The target was the transcription factor TFIIB cyclin-like domain-containing protein from Haloarcula.

Target sequence: MTTKSEGAVLENLASIQQALNLEANIQQYGELLVSELTTRELQIRLPARTAAACYLIACRLQEIPIRVARISDTSTATKSEILNEMQRVSDALDLGIPNDDPTVILEEACEDFRSPPTSKLAHNR

Starting minibinder sequence: MSLEERAKKLIKEYKDNFEELQEGLYQLFKEELKEIIEEEGGYSEEEIEERIKKARKLSEDISEEVAWRNKLEKKRKKRR

The two are predicted to dock like this:
Amino acid sequence: MTTKSEGAVLENLASIQQALNLEANIQQYGELLVSELTTRELQIRLPARTAAACYLIACRLQEIPIRVARISDTSTATKSEILNEMQRVSDALDLGIPNDDPTVILEEACEDFRSPPTSKLAHNR
Amino acid sequence: MSLEERAKKLIKEYKDNFEELQEGLYQLFKEELKEIIEEEGGYSEEEIEERIKKARKLSEDISEEVAWRNKLEKKRKKRR
Repeated sequence: MTTKSEGAVLENLASIQQALNLEANIQQYGELLVSELTTRELQIRLPARTAAACYLIACRLQEIPIRVARISDTSTATKSEILNEMQRVSDALDLGIPNDDPTVILEEACEDFRSPPTSKLAHNR
Repeated sequence: MSLEERAKKLIKEYKDNFEELQEGLYQLFKEELKEIIEEEGGYSEEEIEERIKKARKLSEDISEEVAWRNKLEKKRKKRR
């Protein structure tokens, strides 16, 4: 039963990684977090939330800034559900997630805003 | 003043008012887009529309994370 819940989380993690295609080790870290939850017999309430939260934690621990909305867009979990689950998992596993200041995502957001659109900018040459 | 610094000021000023923060950030991003268009030129209508949609989405994303963080901080202070 715990194994079925773990399997569902791992499937959701893989789906998120496939959609976002960030560094491959992020999924690996997420899988380690899921394994630790299972080893400590912590409850997995809804696998999609737990997968998204573990992915977000993996990004934060590796200092990869990411808006939670990018993860939520690949998942059935809402932004607030992911954030709340991240806090629950972090507390349960005694993780020290650095720089949980909400302004941390501003650099990622502003850089995304400045990113050039499609190559259509060059068509008038 | 950089776009990031202006956004930080909005967050500090409007952190307790989600709708005003969201709209302020949206206008900030639109102002920055207008300056980019005026300085660089050559943007198609489609490219401008994509940037405006992004401005709206980013304003929503940022304001939601700010609101969530504020609620969490209030809960932690009450537990002490």

All structures and binding outcomes here were computational predictions, and none was measured.

## Candidate 1

With D61S + E65M, predicted binding was much weaker, and the starting design remained the baseline. In binder helix 3, D61 had formed salt bridges with target R67 and K79, while binder E65 had paired with target R60 and hydrogen-bonded to the backbone of target V68. The candidate could not be placed reliably, so the cost of losing these charges could only be inferred.

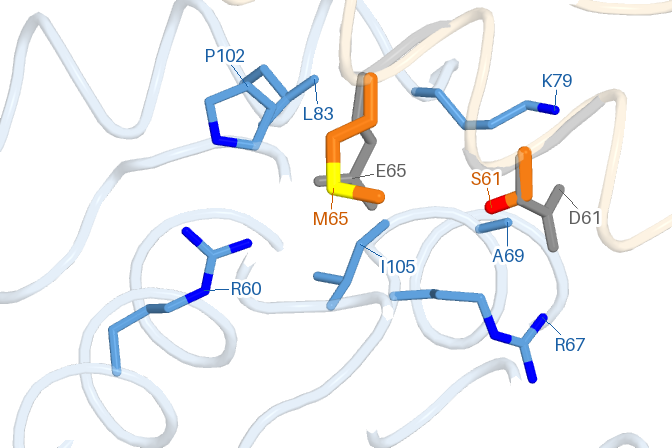
E65M + D61S laid onto the earlier pose near target R60, R67 and K79, with old side chains gray, new ones orange and target residues blue. Throughout, dashed lines are the polar contacts of just the one model drawn; the discussion ignores those that don't recur across predictions.

## Candidate 2

R69Q + R76K left predicted binding about the same and was not kept. Glutamine at binder position 69 still lay against target D100 and P102 but lacked arginine's salt bridge and backbone hydrogen bond to D100, suggesting that those bonds were dispensable. Farther along helix 3, position 76 made no consistent target contact with either side chain.

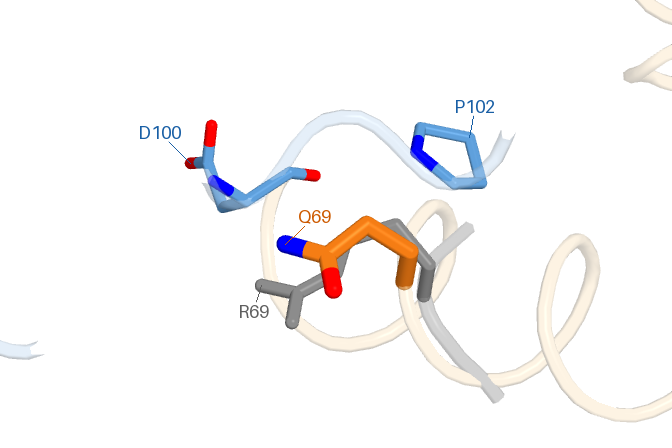
R69Q beside target D100 and P102.

## Candidate 3

I36L + R69M strengthened the modelled interaction and became the baseline. Binder M69 gave up the bonds to target D100 but packed against target P102, whose ring suits a nonpolar neighbor. In helix 2, L36 grazed target F113, where isoleucine had made no lasting contact. Binder R51 also gained a hydrogen bond to the backbone of target R114. Neither replacement could be credited alone.

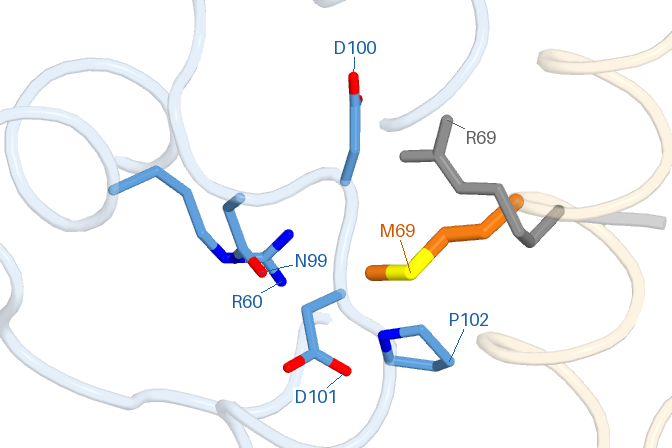
R69M near target N99, D100, D101 and P102.

## Candidate 4

After G42D + W68S, the modelled interaction got weaker, so the baseline stood. Binder W68 had covered target L83 and M86, whereas serine only brushed L83. In the binder's loop, D42 made marginal contact with target K120. Removing a large aromatic from a hydrophobic patch probably outweighed the gains, which included a salt bridge from binder R79 to target D91.

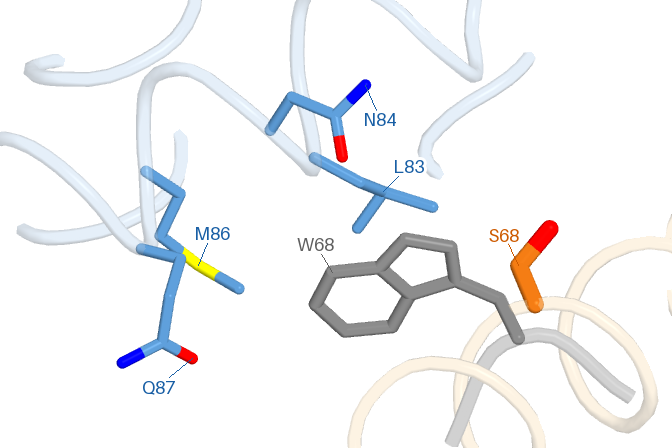
W68S facing target L83, N84, M86 and Q87.

## Candidate 5

E4R + E32F gave weaker predicted binding and was dropped. Reversing the charge at position 4 in binder helix 1 exchanged a salt bridge with target R114 for one with target E107 and ended the packing against target C110. Binder F32 lay against target F113 and R114, while binder R51 lost its bond to the R114 backbone. Removing acidic side chains near that arginine may have contributed.

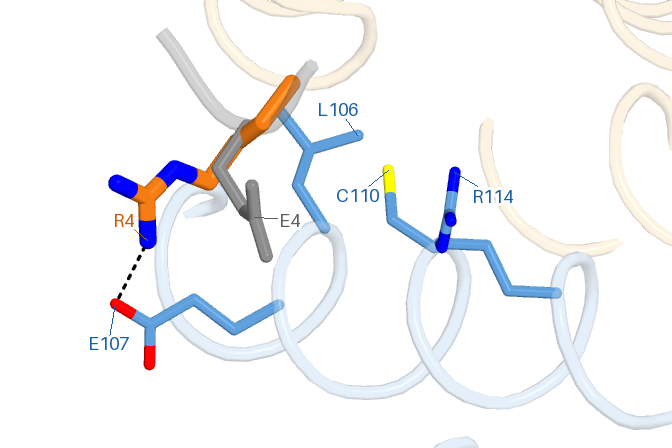
E4R among target L106, E107, C110 and R114.

## Candidate 6

With A7S + E65R, the modelled interaction became far weaker, and neither replacement was kept. No dependable pose emerged. Arginine at binder position 65 would have faced target R60 with a like charge, plausibly turning attraction into repulsion. Serine also added polarity where binder A7 had rested on the hydrophobic target L106.

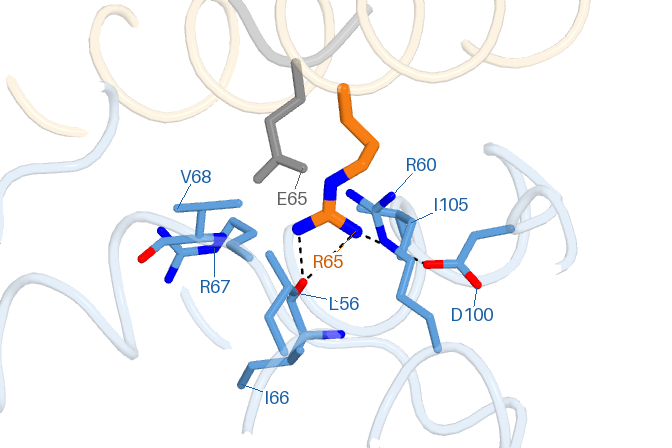
E65R near target R60, V68 and I105.

## Candidate 7

A55W + L58M made predicted binding much weaker, leaving the baseline in place. In binder helix 3, A55 had just reached target F113, and L58 had nestled among target R67, A109 and F113. Tryptophan may have been too bulky for the space alanine occupied, but without a trustworthy pose this remained a guess, and methionine could not be cleared.

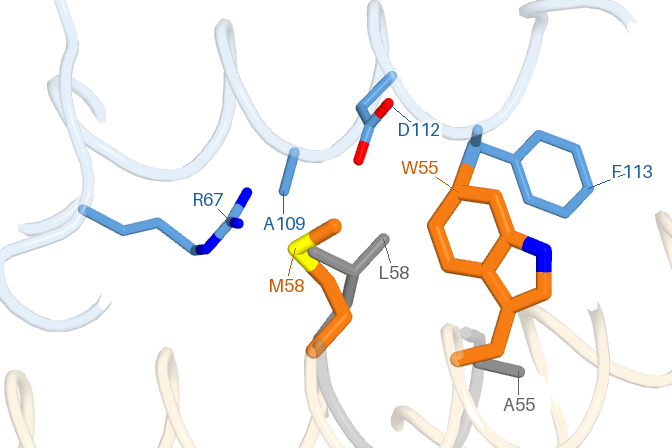
L58M + A55W around target R67, A109, D112 and F113.

## Candidate 8

For L36F + D61Q, predicted binding was weaker, and the pair was set aside. Binder Q61 hydrogen-bonded to target R67 and still touched target A69, but a neutral amide could not reproduce aspartate's salt bridges with target R67 and K79. Binder F36 lost leucine's light contact with target F113. The result fitted a preference for an acid at position 61, without isolating it.

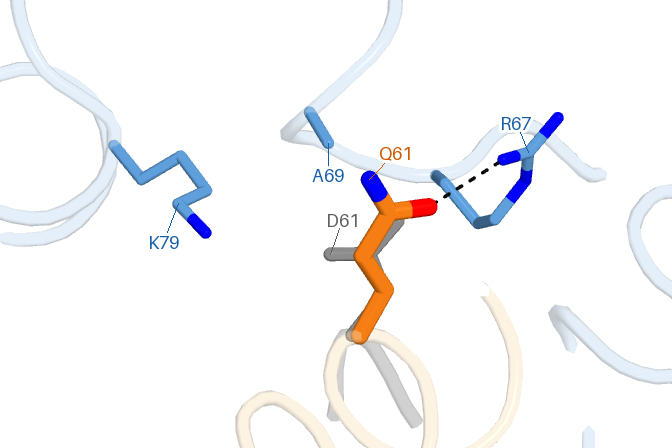
D61Q beside target R67, A69 and K79.

## Candidate 9

E65N + M69E weakened the modelled interaction greatly and was discarded. The shorter, neutral N65 of the binder lost the salt bridge to target R60 and the hydrogen bond to the target V68 backbone. Binder E69 paired with R60 instead, but a nearby charge apparently could not substitute for the bonding and packing of E65. Binder I11 also lost contact with target T103 and L106.

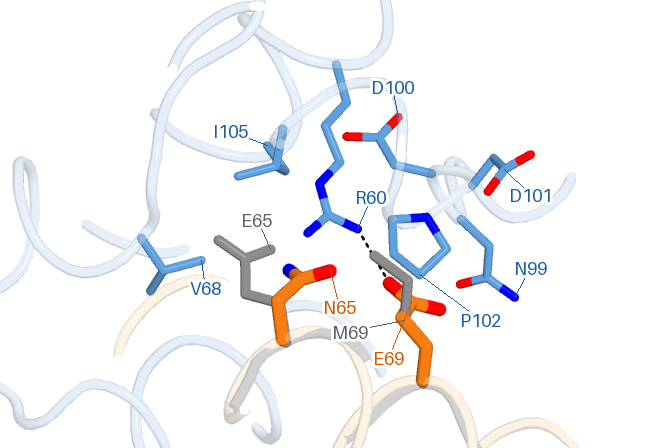
E65N + M69E near target R60, V68, P102 and I105.

## Candidate 10

With L3P + K8P, predicted binding was essentially unchanged, and the baseline was retained. Binder P3 only skimmed target C110, which leucine had packed against, and position 8 shifted from target T103 to L106. Proline usually disturbs helices, so the tolerance of these replacements in helix 1 was not well explained by the contacts.

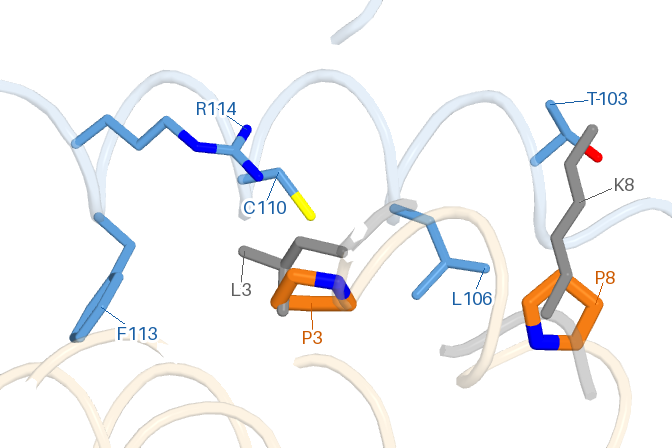
L3P + K8P near target T103, L106, C110 and R114.

## Candidate 11

E4F + K54G produced much weaker predicted binding and was not carried forward. Binder K54 had held target D112 through a salt bridge and a backbone hydrogen bond while lying against target F113. Glycine supplied none of this and may also have loosened helix 3. Binder F4 packed against target L106 and E107 but gave up the salt bridge to target R114, so both replacements could have contributed.

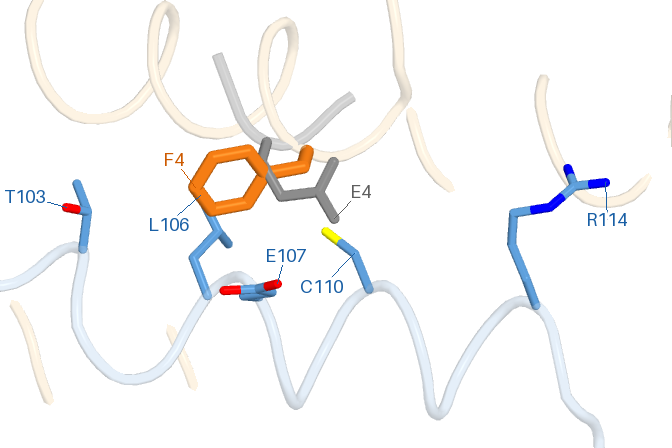
E4F beside target L106, E107, C110 and R114.

## Candidate 12

Under E50M + E65W, the modelled interaction got far weaker, and the baseline held. The candidate had no reliable placement. Methionine could not be expected to keep binder E50's hydrogen bond to target S119, nor tryptophan binder E65's salt bridge to target R60. Methionine, arginine, asparagine and tryptophan at position 65 had now all accompanied large losses, pointing to a need for glutamate, although each came with a second replacement.

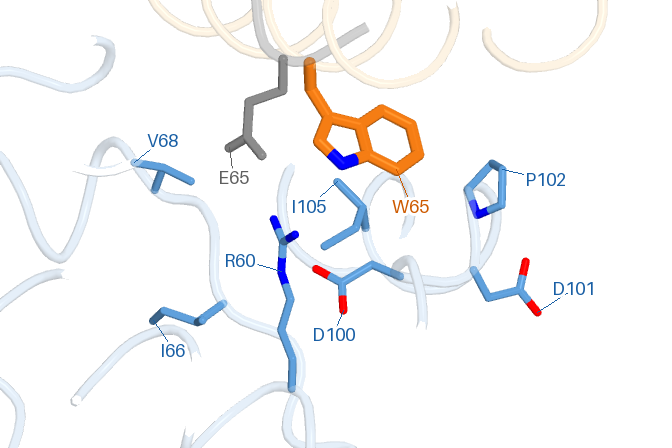
E65W among target R60, V68, P102 and I105.

## Candidate 13

L58V + I62T left predicted binding far weaker and was rejected. Binder V58 still reached target A109 but no longer R67 or F113. Binder T62 only grazed target I105, L106 and A109, against which isoleucine had packed. The smaller side chains, one of them polar, probably underfilled this largely hydrophobic surface, and a new salt bridge from binder K8 to target E107 did not compensate.

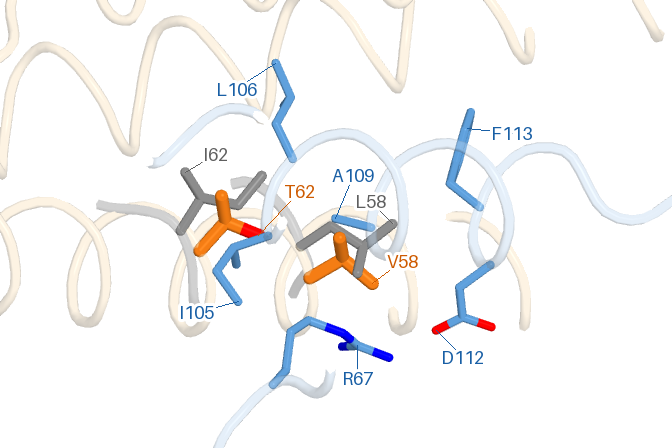
L58V + I62T facing target I105, L106, A109 and F113.

## Candidate 14

With E4L + F29A, the modelled interaction weakened, so the baseline stayed. Binder L4 packed along target L106, E107 and C110 but could not form glutamate's salt bridge to target R114. In helix 2, A29 still met target F113, with much less surface than phenylalanine had offered. Either the smaller side chain or the missing charge could have been responsible.

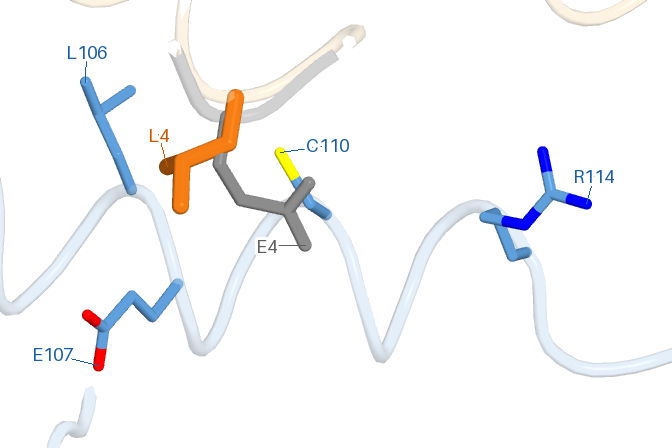
E4L near target L106, E107, C110 and R114.

## Candidate 15

I11V + R51K made predicted binding stronger, and both replacements entered the baseline. Binder K51 kept hydrogen bonds to the backbone of target F113 and S115, lost the one to R114, and added packing against F113 and P117. Binder V11 stayed on target L106 and traded T103 for P102, while binder L36 settled against target F113 and R114. Closer packing around F113 was a plausible cause, though the replacements were not tested separately.

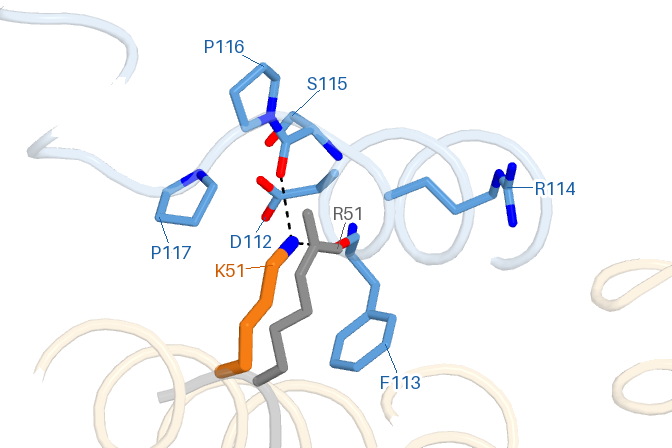
R51K beside target F113, R114, S115 and P117.

## Candidate 16

After E4L + L72M, the modelled interaction got stronger, and the pair was kept. In the baseline, binder E4 had touched target E107 and C110 without its earlier salt bridge to R114. Leucine preserved that packing and added the hydrophobic target L106. Binder M72 only brushed target Q87, where leucine had packed against Q87 and N99. The contacts thus pointed toward L4 as the benefit, and toward F29A as the liability in candidate 14, but E4L was never tried alone.

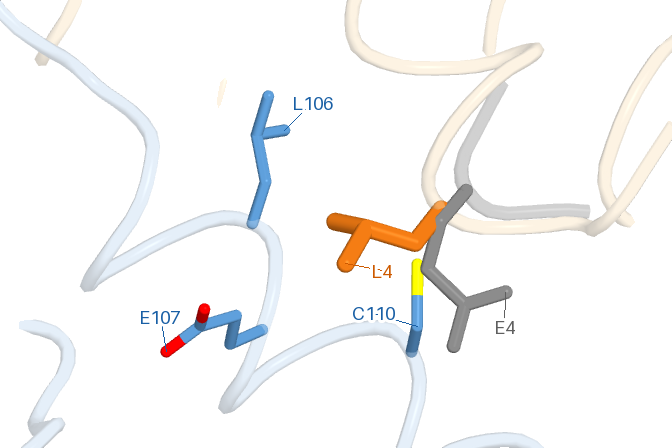
E4L against target L106, E107 and C110.

## Overall best design

Candidate 16 was the best design, carrying E4L + I11V + I36L + R51K + R69M + L72M. Its predicted binding was much stronger than that of the starting design, and its interface was modelled with confidence.

Final sequence: MSLLERAKKLVKEYKDNFEELQEGLYQLFKEELKELIEEEGGYSEEEIEEKIKKARKLSEDISEEVAWMNKMEKKRKKRR

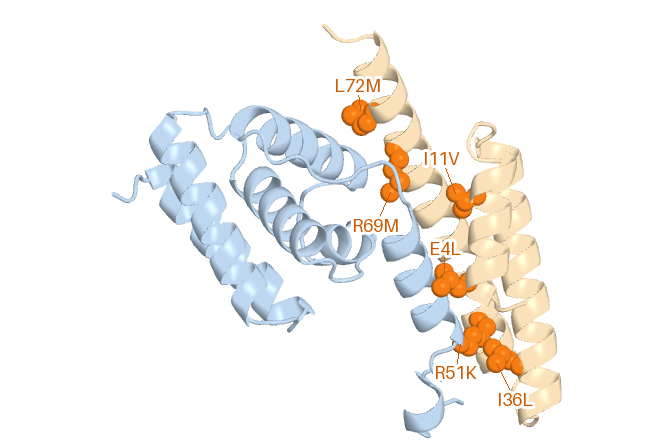
The whole final complex, with the target pale blue, the binder pale orange and side chains that differ from the start as orange spheres.

## What this target wanted

The predictions favored a binder whose helix 3 matched the target's charges around a hydrophobic center, although paired replacements made each assignment an inference. The best-supported need was glutamate at binder position 65, engaging target R60 and the V68 backbone. Aspartate at 61 suited target R67 and K79, and lysine at 54 suited target D112. Binder L58 and I62 supplied nonpolar bulk over target L106, A109 and F113, while binder W68 covered target L83 and M86.

Around this center, the predictions favored nonpolar packing: binder L4 and V11 on target L106, binder F29 and L36 on target F113, and binder M69 on target P102. Binder K51 combined packing with hydrogen bonds to the target backbone. The changes to avoid, by these predictions, were removing the charges at binder positions 54, 61 and 65, shrinking the side chains at 29, 58, 62 or 68, and probably crowding position 55.